# Side-chain edits at the interface of a minibinder and a DUF4926 domain-containing protein

The surface that the binder covered on its target, a DUF4926 domain-containing protein, consisted of β-strands bearing a hydrophobic patch, bordered by mostly acidic residues and a few arginines. The 90-residue minibinder lay against it with its own strands. All structures and outcomes described here came from computational prediction rather than measurement, and real binding may differ.

Target sequence: MTEAVIARSTALQPTSTKVVADWNALMPGDFVTVLESYTVPHSGWIDDLTEDGRIVWLVLAFGGGRRMFFREDGDIITVEVP

Starting binder sequence: SDEETLAWALAILAALAAEGAPLTESVVLRILADHGVDASDVEVAPGSGPVFVFERDGNTFRYVIRGDRVYLAARINGRRSLFAKRLARQ

Modelled complex:
Amino acid sequence: MTEAVIARSTALQPTSTKVVADWNALMPGDFVTVLESYTVPHSGWIDDLTEDGRIVWLVLAFGGGRRMFFREDGDIITVEVP
Amino acid sequence: SDEETLAWALAILAALAAEGAPLTESVVLRILADHGVDASDVEVAPGSGPVFVFERDGNTFRYVIRGDRVYLAARINGRRSLFAKRLARQ
């Protein structure tokens, strides 16, 4: 009668890019993009962050190493959200 | 020169990293004072990753203590530099 075929399109699900206004909302393991000086993107996983959200450390994708970013420098952090 | 400025900031980083005592606020400020940075000119953001910030001749210097490392984040003539050293303590 009814045949249910579960087709999952997980790789193509639409997402949107959001600016993280408060870095305190980030957690270790989150995948983010930092726009250094609004022009140079760095993508990676949050490795550590201070409790006040002033500093984040990223492990950069594709072997880019470990970077540190300060909120006061005005760089923009974005995340992909469903 | 910018090279001399960076060498001076790196000497401070090395002194912080080589300090055998825990890097409490008073210890860090003493080391900075030994290198010519008046404690009254240092902004301290305490916490689990304390930050010591000062400006000199239009440049900004940040020393961050986190885990087993001390970091120097410097902005010299608009250029960002980042250095890290493992702490001798522990």

Target Ile55, Trp57, Met68 and Phe70 formed the patch, with Asp48 on one border and Glu36, Glu72, Asp73 and Asp75 along an acidic rim. Each mutant carried a single edit and was compared with the parent sequence, meaning the best design up to that point.

## The acidic rim

Arg80Phe replaced an arginine on binder strand 5 that lay against target Glu36 and Asp73 and formed salt bridges with both and with Asp75. The edit was predicted to be highly deleterious. The mutant could not be placed reliably on the target, probably because an aromatic ring offered no charge to complement the clustered carboxylates.

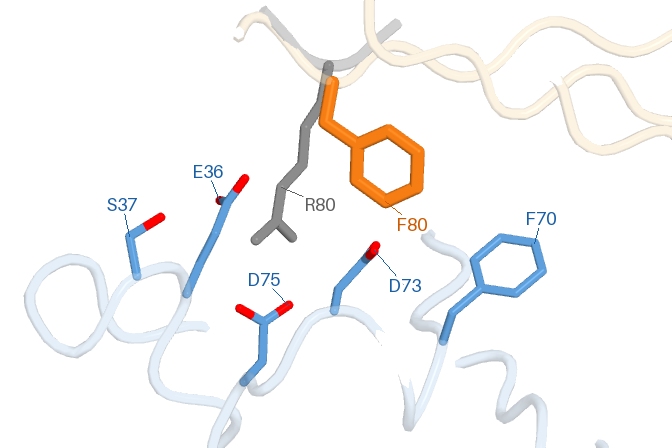
Arg80Phe overlaid on the parent pose, with the old side chain in gray, the new one in orange, and target Glu36, Ser37, Phe70, Asp73 and Asp75 in blue. In every panel, a dashed line is a polar contact in that particular model; the text counts only contacts that most of the models share.

On binder strand 2, Val53Arg changed a residue with no consistent target contact. The result was a predicted gain, and the edit entered the parent sequence. The arginine only grazed target Glu72, so the benefit may have come from general attraction to the acidic rim.

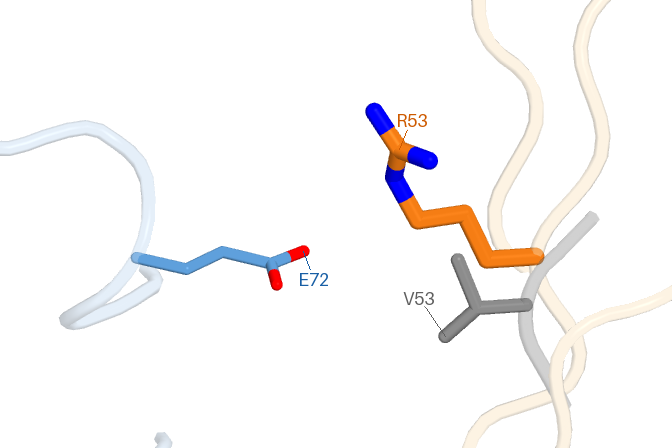
Val53Arg beside target Glu72.

In this background, binder Arg80 rested on target Glu36, paired with Glu36 and Asp75, and lay near the like-charged target Arg67. Arg80Ile was expected to hurt. Isoleucine made only glancing contact with Glu36 and Arg67, and the lost salt bridges apparently outweighed any relief from repulsion.

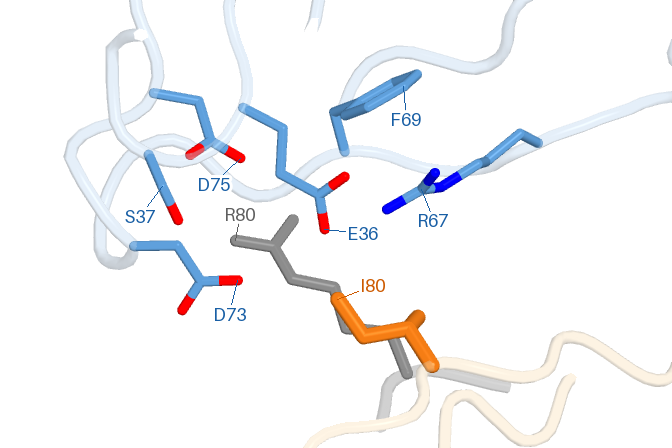
Arg80Ile among target Glu36, Ser37, Arg67, Phe69, Asp73 and Asp75.

## Around target Trp57 and Phe70

Arg66Lys altered a residue on binder strand 3 that formed a salt bridge with target Asp48, hydrogen-bonded to the Leu49 backbone and leaned on Thr50 and Trp57. A large predicted loss followed. Lysine kept the salt bridge and the packing but lacked the backbone hydrogen bond, suggesting that the reach and multiple donors of the guanidinium group mattered beyond its charge.

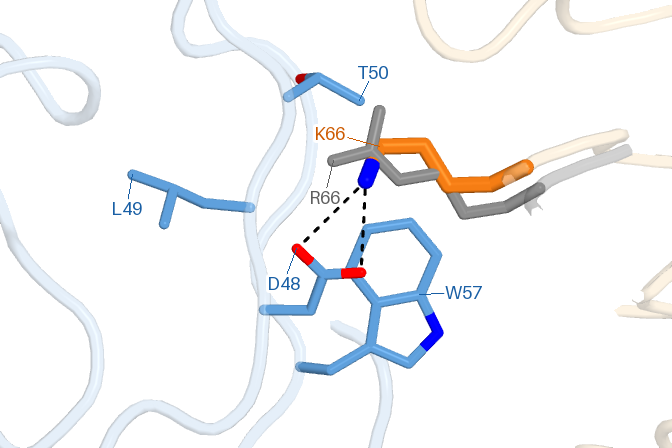
Arg66Lys with target Asp48, Leu49, Thr50 and Trp57.

Tyr71, on binder strand 4, lay against target Trp57 and Met68 and hydrogen-bonded to target Arg66. Tyr71Arg was predicted to be severely damaging, leaving no dependable arrangement of the complex. The edit likely both removed aromatic packing and brought a positive charge close to the target arginine.

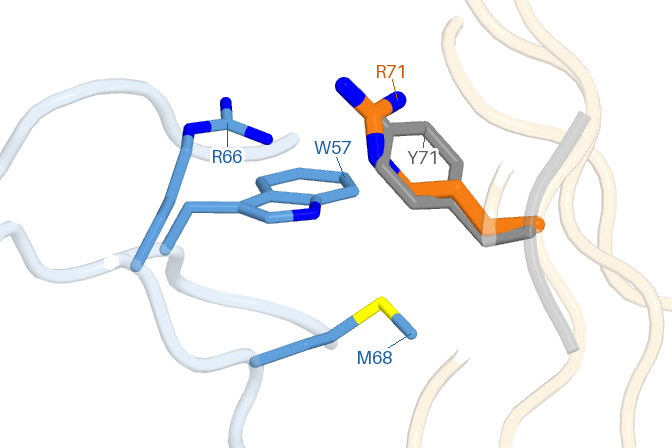
Tyr71Arg with target Trp57, Arg66 and Met68.

Val64Arg replaced a side chain on binder strand 3 that nestled against target Ile55 and Phe70. It was expected to hurt greatly. The binder's placement became uncertain, plausibly because a long, charged residue could be neither accommodated nor solvated in this hydrophobic space.

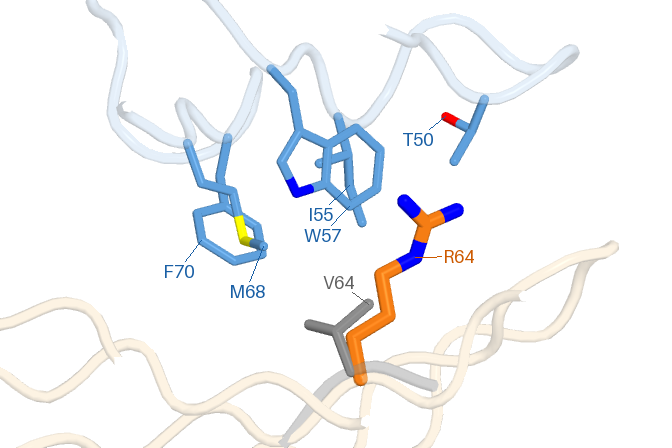
Val64Arg overlaid on the parent pose, near target Thr50, Ile55, Trp57, Met68 and Phe70.

On the same strand, binder Arg62 lay across target Phe70 and formed salt bridges with Glu72 and Asp73. The charge reversal Arg62Glu produced a large predicted loss. No well-defined complex emerged, consistent with repulsion replacing attraction beside these acidic residues.

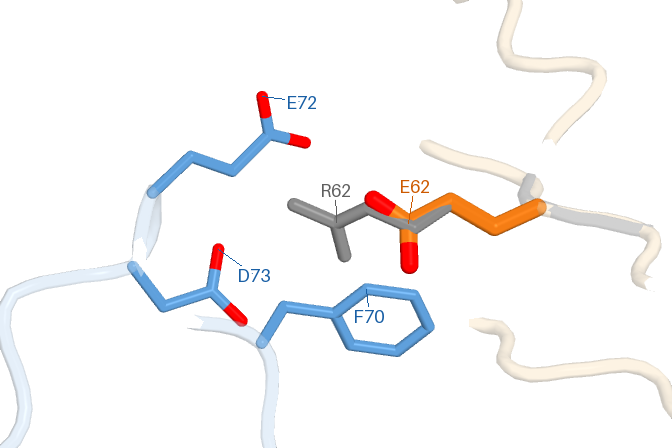
Arg62Glu overlaid on the parent pose, near target Phe70, Glu72 and Asp73.

Arg62Leu put a nonpolar side chain in place of the same arginine, which spanned target Phe70, Glu72 and Asp73. It was predicted to be strongly deleterious, and the binding mode was again unresolved. Because leucine introduced no repulsion, the two mutants together suggested that the salt bridges themselves were needed.

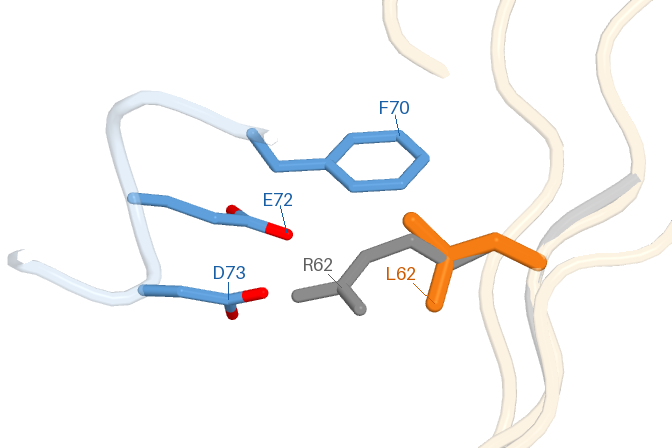
Arg62Leu overlaid on the parent pose, near target Phe70, Glu72 and Asp73.

Ala73Phe enlarged a residue on binder strand 4 that touched target Phe70. The outcome was a predicted loss. The ring still met Phe70 but found no additional partner, and its bulk may have hindered the close approach that alanine allowed.

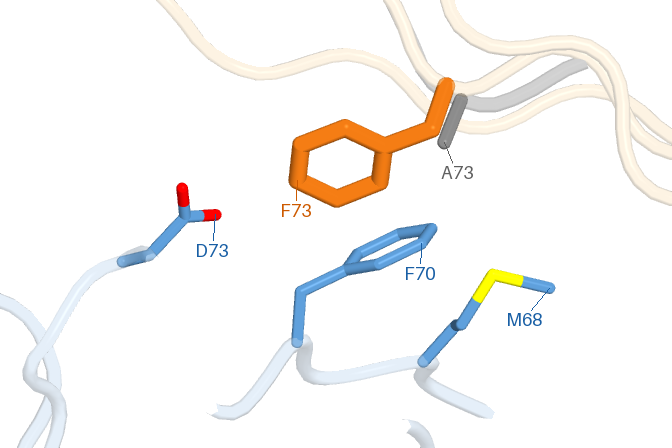
Ala73Phe with target Met68, Phe70 and Asp73.

## The polar borders of the patch

Arg75Asp reversed a charge on binder strand 4. This arginine had paired with target Asp73 in the starting design but only brushed it in the current parent sequence. The edit was predicted to be neutral and was not retained. Aspartate made no lasting target contact, suggesting that the position contributed little in this background.

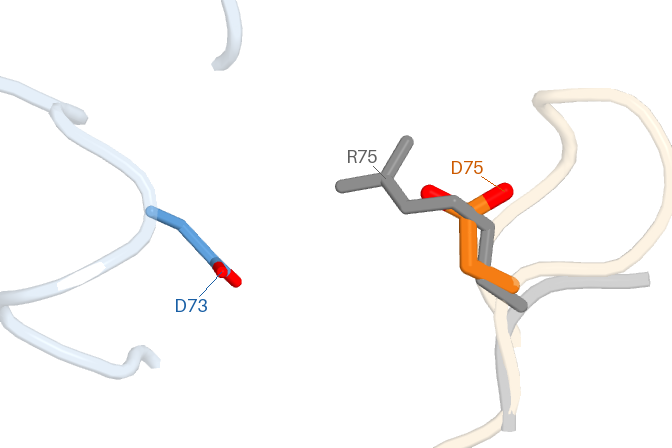
Arg75Asp near target Asp73.

Ala45, on binder strand 1, was in marginal contact with target Arg54. Ala45Thr was predicted to be advantageous and was carried forward. Threonine settled against Arg54, its larger, branched side chain presumably closing a gap while remaining polar enough for the edge of the interface.

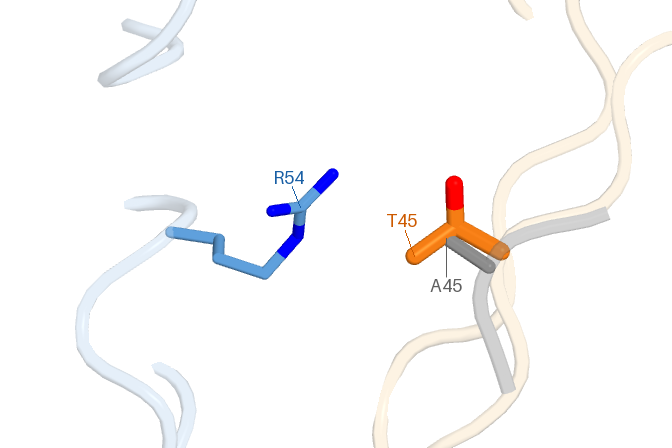
Ala45Thr beside target Arg54.

Arg53Tyr revisited binder strand 2, where the arginine now formed a salt bridge with target Glu72. The predicted loss was large, and the mutant had no reliable position on the target. Removal of the ion pair probably contributed, but the starting design had docked with valine here, so the bulky ring may have carried a further cost.

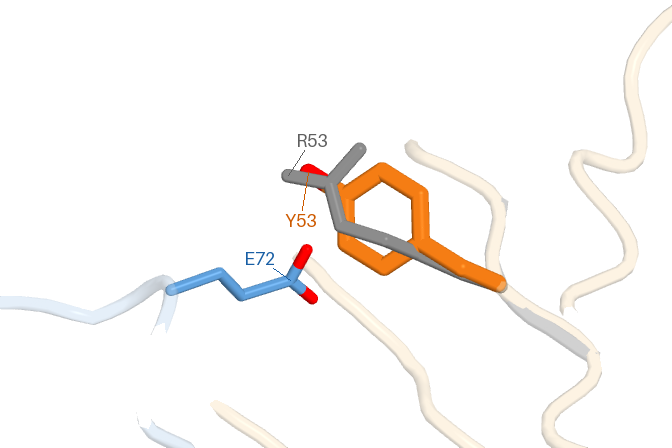
Arg53Tyr overlaid on the parent pose, near target Glu72.

Arg66Phe exchanged the binder arginine that engaged target Asp48, the Leu49 backbone, Thr50 and Trp57. The edit was predicted to be damaging. Phenylalanine rested against target Asp48, Thr50 and Trp57 without the salt bridge or hydrogen bond. Elsewhere, binder Ser48 gained packing and a backbone hydrogen bond at target Glu51, while binder Arg53 lost its salt bridge to Glu72. As with lysine, packing seemed unable to replace the full polar network of arginine.

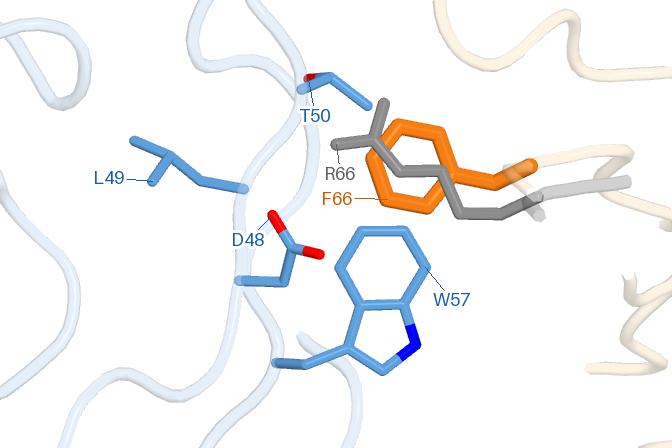
Arg66Phe with target Asp48, Leu49, Thr50 and Trp57.

Ser48Asp changed a binder loop residue that lightly touched target Glu51. It was predicted to be beneficial and became part of the parent sequence. The aspartate fitted against target Thr50 and Glu51 and accepted a hydrogen bond from the Glu51 backbone. These contacts apparently outweighed the nearby negative charges of target Glu51 and Asp52.

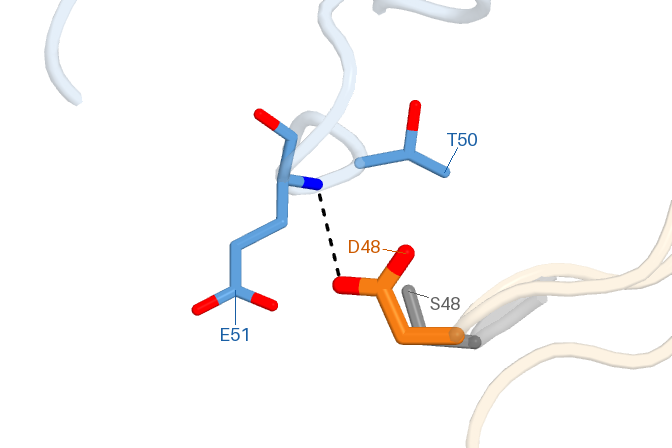
Ser48Asp beside target Thr50 and Glu51.

## The central patch and binder strand 5

Val64Asp introduced a short acidic side chain where the binder's valine met target Ile55 and Phe70. It was predicted to be highly damaging and yielded no trustworthy complex. With both charges disfavored at this position, the likely common cause was the cost of burying an ionized group against the hydrophobic patch.

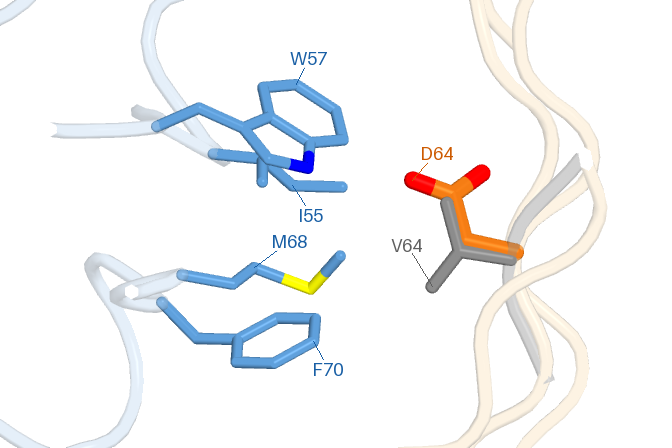
Val64Asp overlaid on the parent pose, near target Ile55, Trp57, Met68 and Phe70.

Leu82, on binder strand 5, lay alongside target Arg67 and Met68. Leu82Gln was expected to help, and this mutant became the parent sequence. Glutamine preserved that packing and added a hydrogen bond to the Met68 backbone, the probable source of the gain. Binder Val64 also regained contact with target Trp57, whereas binder Arg62 lost its packing against Glu72 but kept the salt bridge.

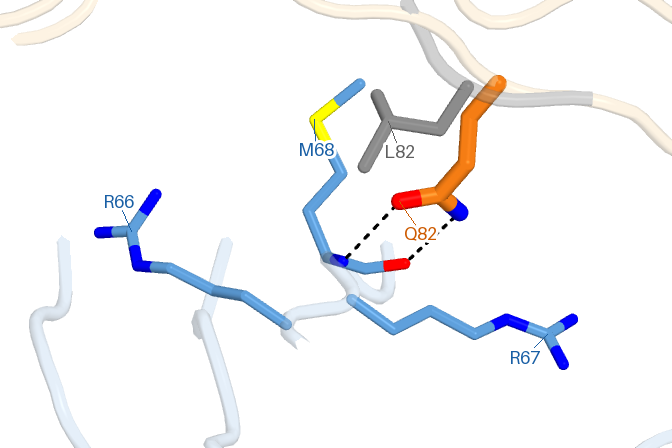
Leu82Gln with target Arg66, Arg67 and Met68.

Gln82Arg then replaced that glutamine, which touched target Arg67 and Met68 and bonded to the latter's backbone. A predicted loss resulted. Arginine kept the hydrogen bond and paired with target Glu36, but gave up packing on Met68 and pressed against the positively charged Arg67. Binder Arg80 no longer rested on Glu36 or lay close to Arg67. Repulsion, together with competition between the binder's arginines for Glu36, may have cost more than the new salt bridge provided.

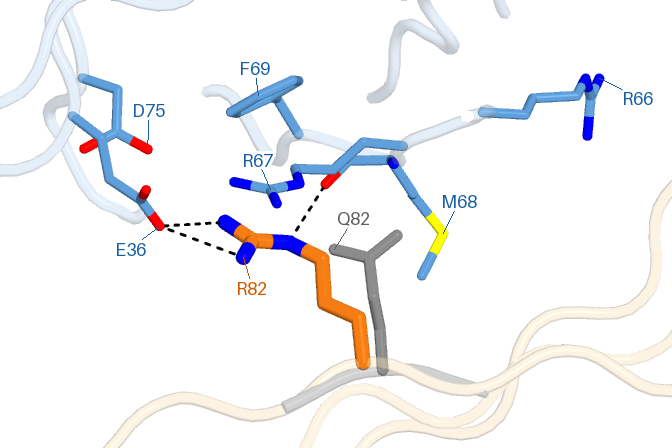
Gln82Arg among target Glu36, Arg66, Arg67, Met68, Phe69 and Asp75.

Farther along binder strand 5, Ala84Ser added a hydroxyl to a residue without persistent target contact. The edit was predicted to be tolerated, with no clear change, and was not adopted. Serine likewise found no partner, presumably because the target was out of reach.

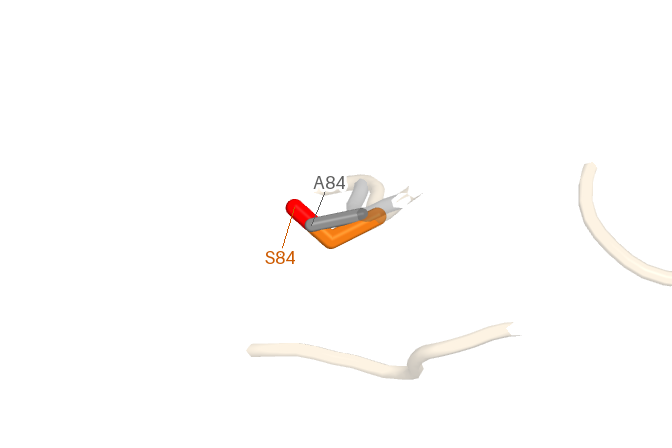
Ala84Ser, with no target residue near enough to be drawn.

Lys85Leu removed the charge from the adjacent binder residue, which also had no regular contact with the target. Its effect was predicted to be neutral, and the parent sequence was kept. Leucine stayed clear of the target too, consistent with a position outside the interface.

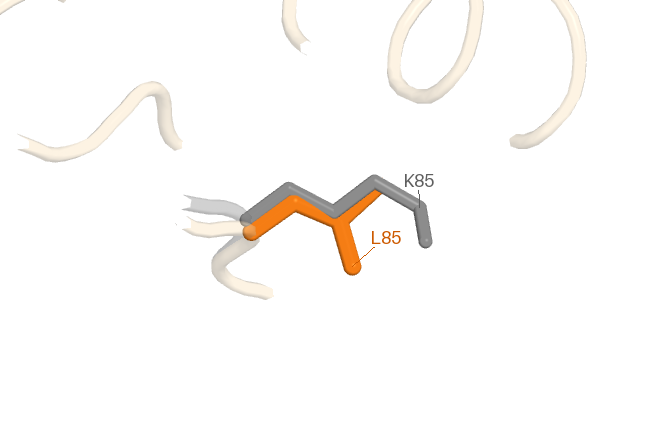
Lys85Leu, with no target residue within drawing range.

## The interface as a whole

The best design overall carried Ala45Thr/Ser48Asp/Val53Arg/Leu82Gln. It showed a large predicted gain over the starting design, and its interface was modelled with confidence.

Final binder sequence: SDEETLAWALAILAALAAEGAPLTESVVLRILADHGVDASDVEVTPGDGPVFRFERDGNTFRYVIRGDRVYLAARINGRRSQFAKRLARQ

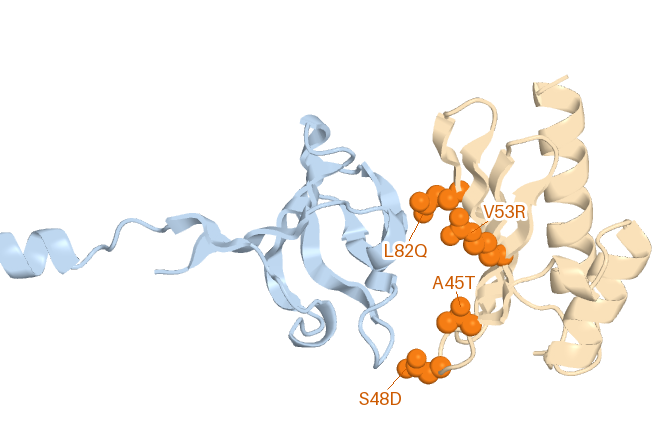
The final complex, with the target in pale blue, the binder in pale orange and the side chains of Ala45Thr/Ser48Asp/Val53Arg/Leu82Gln as orange spheres.

The predictions favored a binder that covered target Ile55, Trp57, Met68 and Phe70 with uncharged, closely fitting side chains: a compact hydrophobic residue at binder position 64, tyrosine at 71 and a small residue at 73. Around this center they favored arginines that combined packing with salt bridges. Binder Arg62 served target Glu72 and Asp73, binder Arg80 served Glu36 and Asp75, and binder Arg66 engaged target Asp48 and the Leu49 backbone. Arginine was also preferred at binder position 53, although its contact with Glu72 varied between designs and was not a steady feature of the final one.

At the margins, the predictions favored threonine at binder position 45, against target Arg54, and polar side chains able to reach the target backbone, namely aspartate at 48 and glutamine at 82. Binder positions 75, 84 and 85 were indifferent to the one edit tried at each. The predictions argued against charge at 64, arginine at 71 or 82 beside the target's own arginines, bulky rings at 53 or 73, and replacement of the binder arginines at 62, 66 and 80, even by lysine in the case of 66.